# Minibinder design against NrdI

The target was the NrdI protein from Lactobacillales.

Target sequence: MKIVYFTVTGQTKRFIKKLGSNYEYFEIDAANPFFEVNDPFVLITPTYDKQITEPINDFLEYQNNSHYLKGIVGTGNRNFAELFIFTAKNLSYEYHVPLIYAFEFNGTPTDVSNFKKAVKELESKGH

Starting binder sequence: QALFSKDSSDEGIAKYKERLIRYMREHPGDAPTREEIRLELILLFGLAGQPARIQRIVDEVFAAQ

Folding the sequences together gives this model.
């Protein structure tokens, strides 16, 4: 499974660094989101207003990218209650793919372990 | 419209600070940096024009550690 991610403050990138060499990673560039990932991938997104996260939609609508999207992971702040990880929740609804994991800020070692389990479970269902 | 930019009240920021302080105490090895929190205050609460307020909030979060 490949990992596509978007980062704004660098916190999502810090989570990617905690995952290490376990996956192949692709960063969505806010200035130029138009590249192809022609293999199954999971998307990791922080939680911000639509104007900030719009490059994710530009990426997913580019060429065949949305066809290869298999799951969403969100990061945010649980103090927002029902708005927790709404960017990830909205993408999961819009693209009809499961929201497989959620964490806060830049994640913990437990989040790394649980993320890997969630991706492995997703891979077992997609075959 | 933008849900986070409308929640720039002192109450909304206090709730963010409370959760962040608790998270940093529970996970000291995984604390956000001062710069990450500063950027998040700008992006979540629209505080780009209020650098002194941002600095106070960041200082308060780290002083609670």
């Amino acid at each position: 499974m490949k990992i596509v991610y978007f980062t704004v403050t660098g916190q999502t990138k810090r989570f990617i660094k905690k995952l290490g060499s376990n996956y192949e990673y692709f960063e969505i560039d806010a200035a130029n989101p138009f590249f192809e990932v022609n293999d199954p991938f999971v998307l990791i997104t922080p939680t911000y207003d639509k104007q900030i996260t719009e490059p994710i939609n530009d990426f997913l609508e580019y060429q065949n990218n949305s066809h290869y999207l298999k799951g969403i992971v969100g990061t945010g702040n649980r103090n927002f209650a029902e708005l927790f990880i709404f960017t990830a929740k909205n993408l999961s609804y819009e693209y009809h793919v499961p929201l497989i994991y959620a964490f806060e800020f830049n994640g913990t070692p437990t989040d790394v372990s649980n993320f890997k389990k969630a991706v492995k479970e997703l891979e077992s269902k997609g075959h | 419209q933008a849900l986070f930019s409308k929640d720039s009240s002192d109450e909304g920021i206090a709730k963010y600070k409370e959760r962040l302080i608790r998270y940093m105490r529970e996970h000291p090895g995984d604390a956000p940096t001062r710069e990450e929190i500063r950027l998040e205050l700008i992006l979540l609460f629209g505080l780009a024009g209020q650098p002194a307020r941002i600095q106070r909030i960041v200082d308060e979060v780290f002083a609670a550690q």

All structures and outcomes here were predicted rather than measured, and real binding may differ.

## Trial 1: F4V, F45M

The changes F4V and F45M together ranked worse than the starting design. The binder's F4, in its opening loop, had nestled against target T47, Y48, F80 and F86, whereas valine reached only target D49. M45 in helix 2 gained contact with target F80, but that probably could not make up for removing a ring from an aromatic cluster.

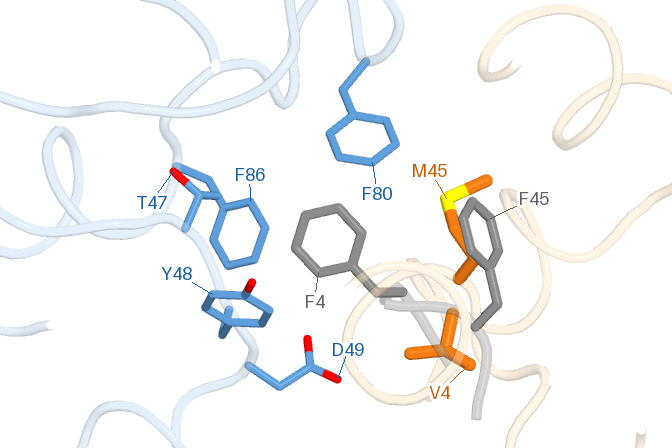
F4V and F45M near target T47, Y48, D49, F80 and F86, with old side chains gray, new ones orange and target residues blue. Only one of the repeated predictions is pictured each time, with dashes for its possible hydrogen bonds; only those that persist from model to model count as bonds in the text.

## Trial 2: R19K, D30R

R19K with D30R gave a large predicted loss against the starting design. The binder's R19 in helix 1 had formed a salt bridge with target E104, and its loop residue D30 another with target K18. The variant could not be placed reliably, so repulsion between the new arginine and target K18 is only a possible cause.

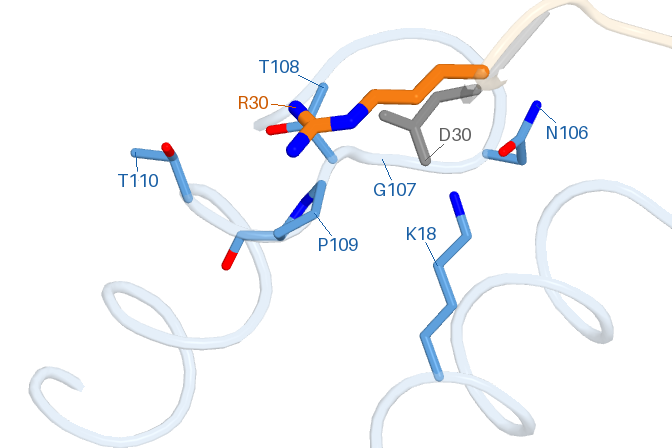
D30R overlaid on the earlier pose, near target K18, N106 and T108.

## Trial 3: H27D, F45S

The variant carrying H27D and F45S was expected to be a much weaker binder than the start. Binder H27, in the loop between helices 1 and 2, had rested on target T108, while F45 only grazed target F80. Both rings gave way to small polar groups, but with no dependable placement, the contacts did not explain so large a loss.

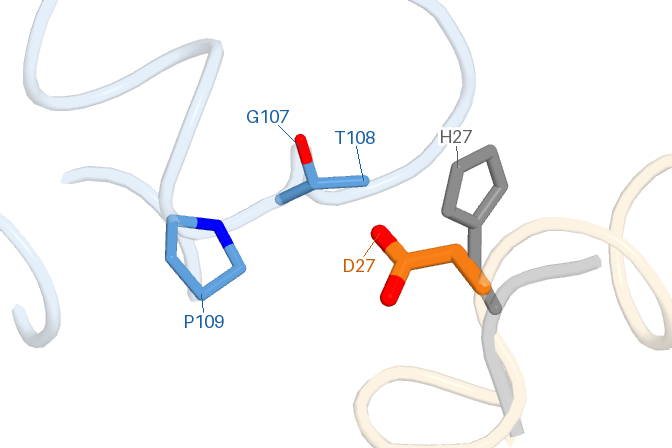
H27D overlaid on the earlier pose, near target G107, T108 and P109.

## Trial 4: Q1T, A2K, L43A, L44K

Combining Q1T, A2K, L43A and L44K produced a large predicted gain, and this design became the running best. In binder helix 2, K44 kept leucine's contacts with target Y48 and F80 and added a hydrogen bond to the backbone of target T47. Lysine may suit this spot because its carbon chain can lie along rings while its amine reaches a carbonyl.

Binder A43 still met target Y48 but gave up V8 and I52. In the binder's opening loop, T1 and K2 only brushed target D49, and L3 gained contact with target F86. No single change could be credited.

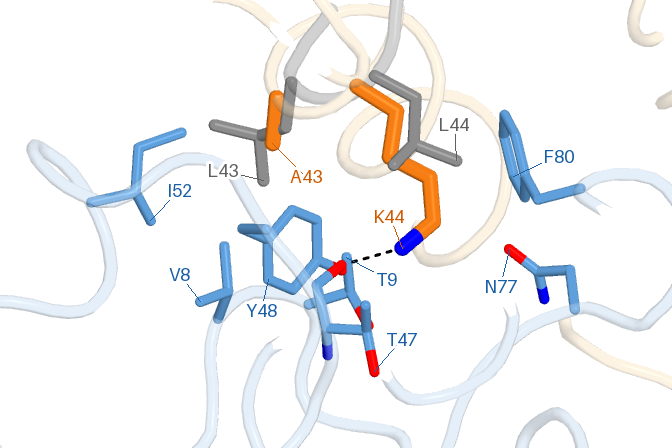
L44K and L43A near target V8, T47, Y48, I52 and F80.

## Trial 5: K15H, P32A, E36N, E40S

With K15H, P32A, E36N and E40S, the design ranked far worse than the running best. Binder E36 in helix 2 had paired with target R14, and P32 had lain against target F105; K15 and E40 had made only glancing contacts. Neutral asparagine cannot keep a salt bridge, which may have mattered, although the variant's position on the target was uncertain.

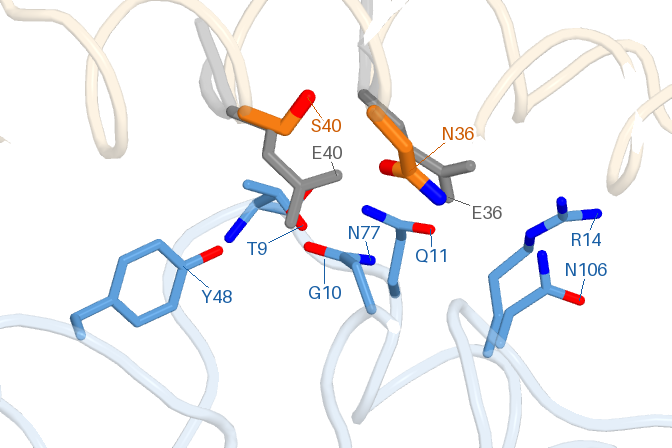
E36N and E40S overlaid on the earlier pose, near target T9, Q11, R14 and Y48.

## Trial 6: Y23W, D30I

Y23W and D30I were expected to strengthen binding, and both joined the running best. In binder helix 1, W23 lost tyrosine's hydrogen bond to the target E104 backbone but covered target G107 as well as E104, F105 and T108. Binder I30 gave up the salt bridge to target K18, kept its contacts with target N106 and T108, and added a backbone hydrogen bond to target R14. Broader nonpolar contact may have outweighed the polar losses.

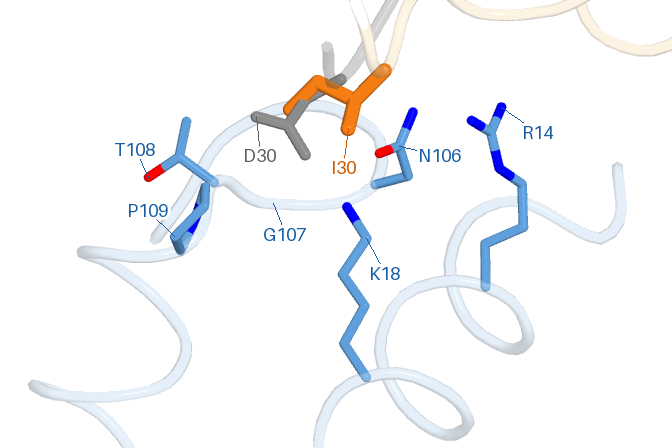
D30I near target R14, K18, N106 and T108.

## Trial 7: K2S, G12M, K15L, I30D

K2S, G12M, K15L and I30D left the ranking about level, so the running best stood. Binder S2 formed a hydrogen bond to target D49, M12 and L15 leaned on target F80, and D30 recovered the salt bridge to target K18 while losing target R14 and T108. These effects may have cancelled, or each may have been small.

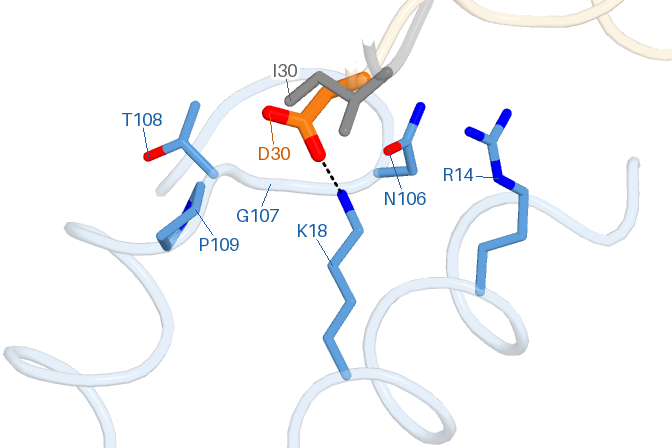
I30D beside target R14, K18, N106 and T108.

## Trial 8: K2S, A31P, K44L

No clear difference was predicted for K2S, A31P and K44L, and the variant was not kept. Binder S2 again bonded to target D49, and P31 preserved the backbone hydrogen bond to target R14. Binder L44 stayed on target Y48 but had no amine for the T47 backbone, while F4 lost contact with target T47 and Y48. Those losses possibly offset any benefit.

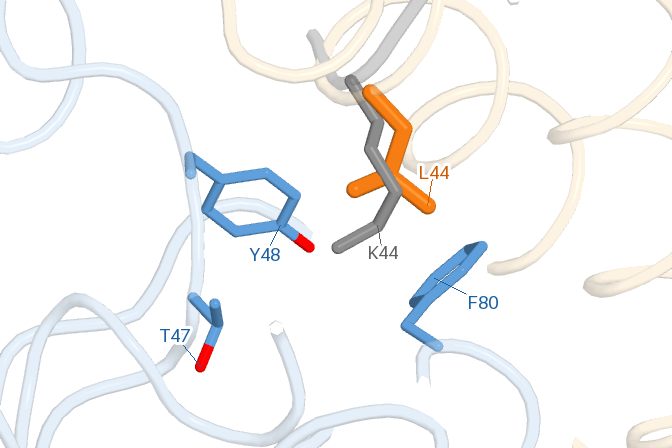
K44L near target T47, Y48 and F80.

## Trial 9: F4L, G12W, A31D, E36Y

The set F4L, G12W, A31D and E36Y was expected to hurt greatly relative to the running best. Binder L4 made no lasting contact where phenylalanine had met the target's aromatic cluster. Binder Y36 lay against target Q11 and F105 but forfeited the salt bridge to R14. Since W12 hardly reached the target and D31 kept its backbone bond, positions 4 and 36 were the likelier causes.

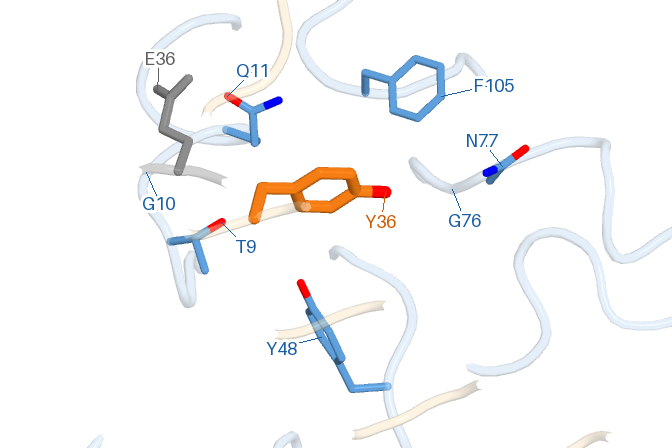
E36Y near target T9, Q11, Y48 and F105.

## Trial 10: T1Q, K2S, A31P

T1Q, K2S and A31P ranked better and were carried forward as the running best. Binder Q1 had no stable partner, but S2 hydrogen-bonded to target D49, which lysine had only skimmed. Binder P31 kept the backbone bond to target R14, and its neighbor P32 regained target F105, perhaps because the added proline stiffened the loop.

Trial 8 had included K2S and A31P without a gain. The difference pointed to keeping K44, restoring Q1, or both.

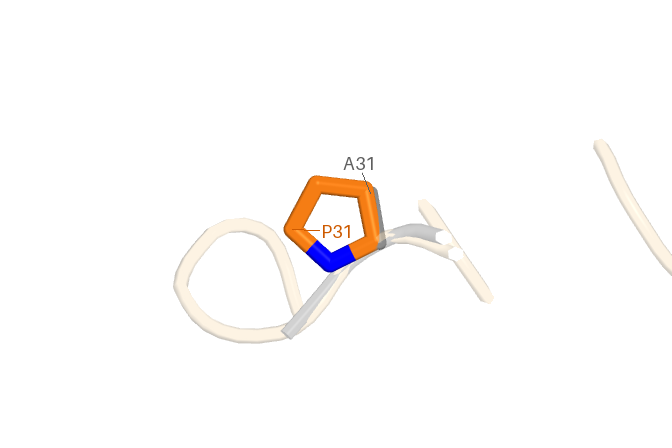
A31P, with no target residue near enough to be drawn.

## Trial 11: L3F, I30D, A43F, K44L

A predicted loss against the running best followed from L3F, I30D, A43F and K44L. Binder F3 added target L83, F43 reached target V8 and I52, and D30 formed salt bridges with target R14 and K18. However, binder L44 lacked the bond to target T47, and F4 slipped away from target T47, Y48 and D49. A similar slip had accompanied K44L in trial 8, suggesting that lysine helped seat F4 in these designs.

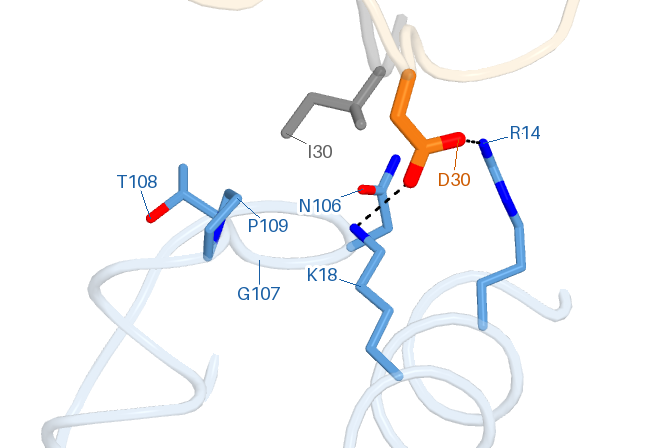
I30D alongside target R14, K18, N106 and T108.

## Trial 12: S2A, F4V, Y16D, L20Q

S2A, F4V, Y16D and L20Q were expected to make a far weaker binder than the running best. Binder A2 lost the hydrogen bond to target D49, V4 touched only target F80 and L83, and L3 lost its hold on target D49 and F86. In binder helix 1, D16 gained hydrogen bonding to target N77 and Q20 remained on target F105. The loosened opening loop was a plausible cause, though placing polar groups against rings may also have been costly.

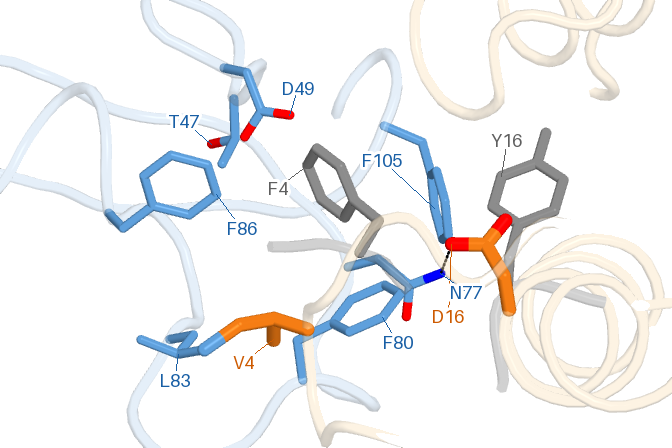
F4V and Y16D near target T47, D49, N77, F80, L83 and F86.

## Trial 13: S2A, W23Y

The pair S2A and W23Y ranked far worse than the running best. Alanine had no hydroxyl to offer target D49. Binder Y23 kept target F105 and T108 but lost E104, without recovering its original hydrogen bond, and binder K15 and Y16 came off target F80. This supported serine at 2, tryptophan at 23 or both, without separating them.

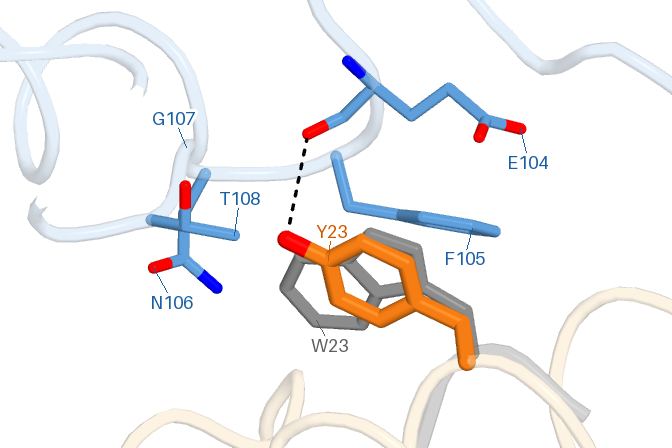
W23Y near target E104, F105, G107 and T108.

## Trial 14: E18R, R19V, E36D

Together, E18R, R19V and E36D were expected to weaken binding sharply. In the running best, binder E18 hydrogen-bonded to target N79, R19 paired with target E104 while lying along N77, N79 and F105, and E36 paired with target R14. Valine lacks arginine's charge and length, and aspartate has less reach than glutamate. Disrupted charge pairing was plausible, but there was no trustworthy model of the complex to confirm it.

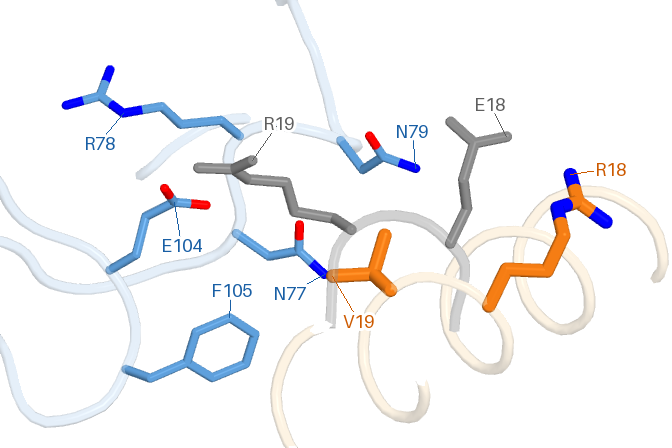
R19V and E18R near target N77, R78, N79, E104 and F105.

## Trial 15: L3I, F4W, E40S

L3I, F4W and E40S brought a large predicted loss against the running best. Binder I3 kept leucine's contacts and added target L83. Binder W4 held target T47, F80 and F86 but lost Y48 and D49, so a larger ring may fit this cluster less well. Binder S40 still bonded to target Q11 but no longer lay against T9, which could also have contributed.

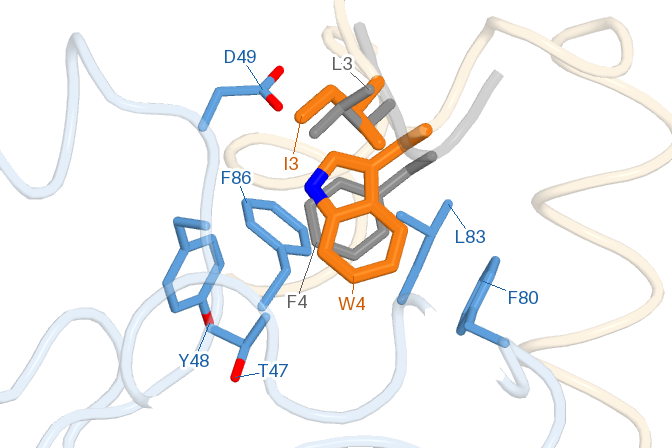
F4W and L3I near target T47, Y48, D49, F80, L83 and F86.

## Trial 16: L3H, F4L, E18S, E40R

The design with L3H, F4L, E18S and E40R ranked far worse than the running best. Binder L3 and F4 had shared target F86, E18 had bonded to target N79, and E40 had engaged target T9 and Q11. The changes touched separate parts of the interface and left the binding geometry unresolved, so the cause could not be assigned.

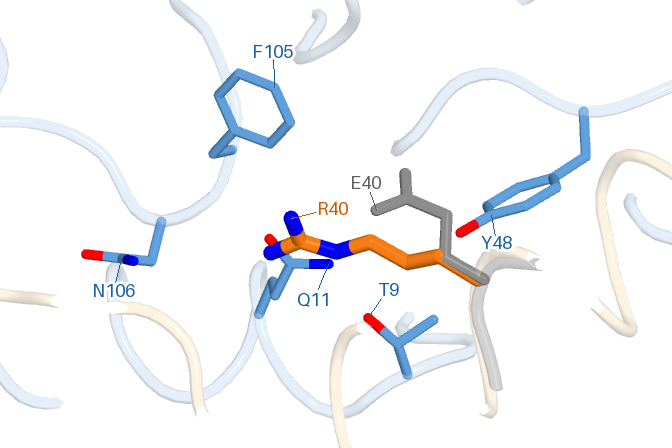
E40R overlaid on the earlier pose, near target T9, Q11, Y48 and F105.

## The best design and what the predictions favor

The design from trial 10 was the overall best. It ranked far better than the start, had a confidently predicted interface, and carried A2S, Y23W, D30I, A31P, L43A and L44K.

Final binder sequence: QSLFSKDSSDEGIAKYKERLIRWMREHPGIPPTREEIRLELIAKFGLAGQPARIQRIVDEVFAAQ

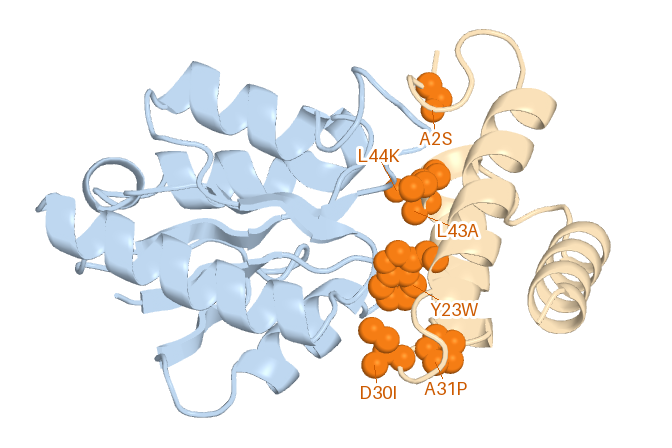
The final complex, with the target pale blue, the binder pale orange and side chains that differ from the start as orange spheres.

The predictions favor phenylalanine at binder position 4, set among target Y48, F80 and F86. Around it, they favor a small hydrogen-bonding side chain at 2 for target D49, and lysine at 44 to lie on target Y48 and reach the T47 backbone. Alanine was enough at 43.

Along target E104 to T108, the favored binder has a broad aromatic ring at 23, a nonpolar side chain at 30 and prolines at 31 and 32. It also retains long charged side chains: R19 for target E104, E36 for target R14 and E40 for target Q11.

The predictions argue against valine, leucine or tryptophan at 4, alanine at 2, and shortening or removing the charges at 19, 36 and 40. Extra bulk or salt bridges elsewhere did not compensate when binder F4 lost contacts. Every trial combined changes, so each preference for a single position remains an inference.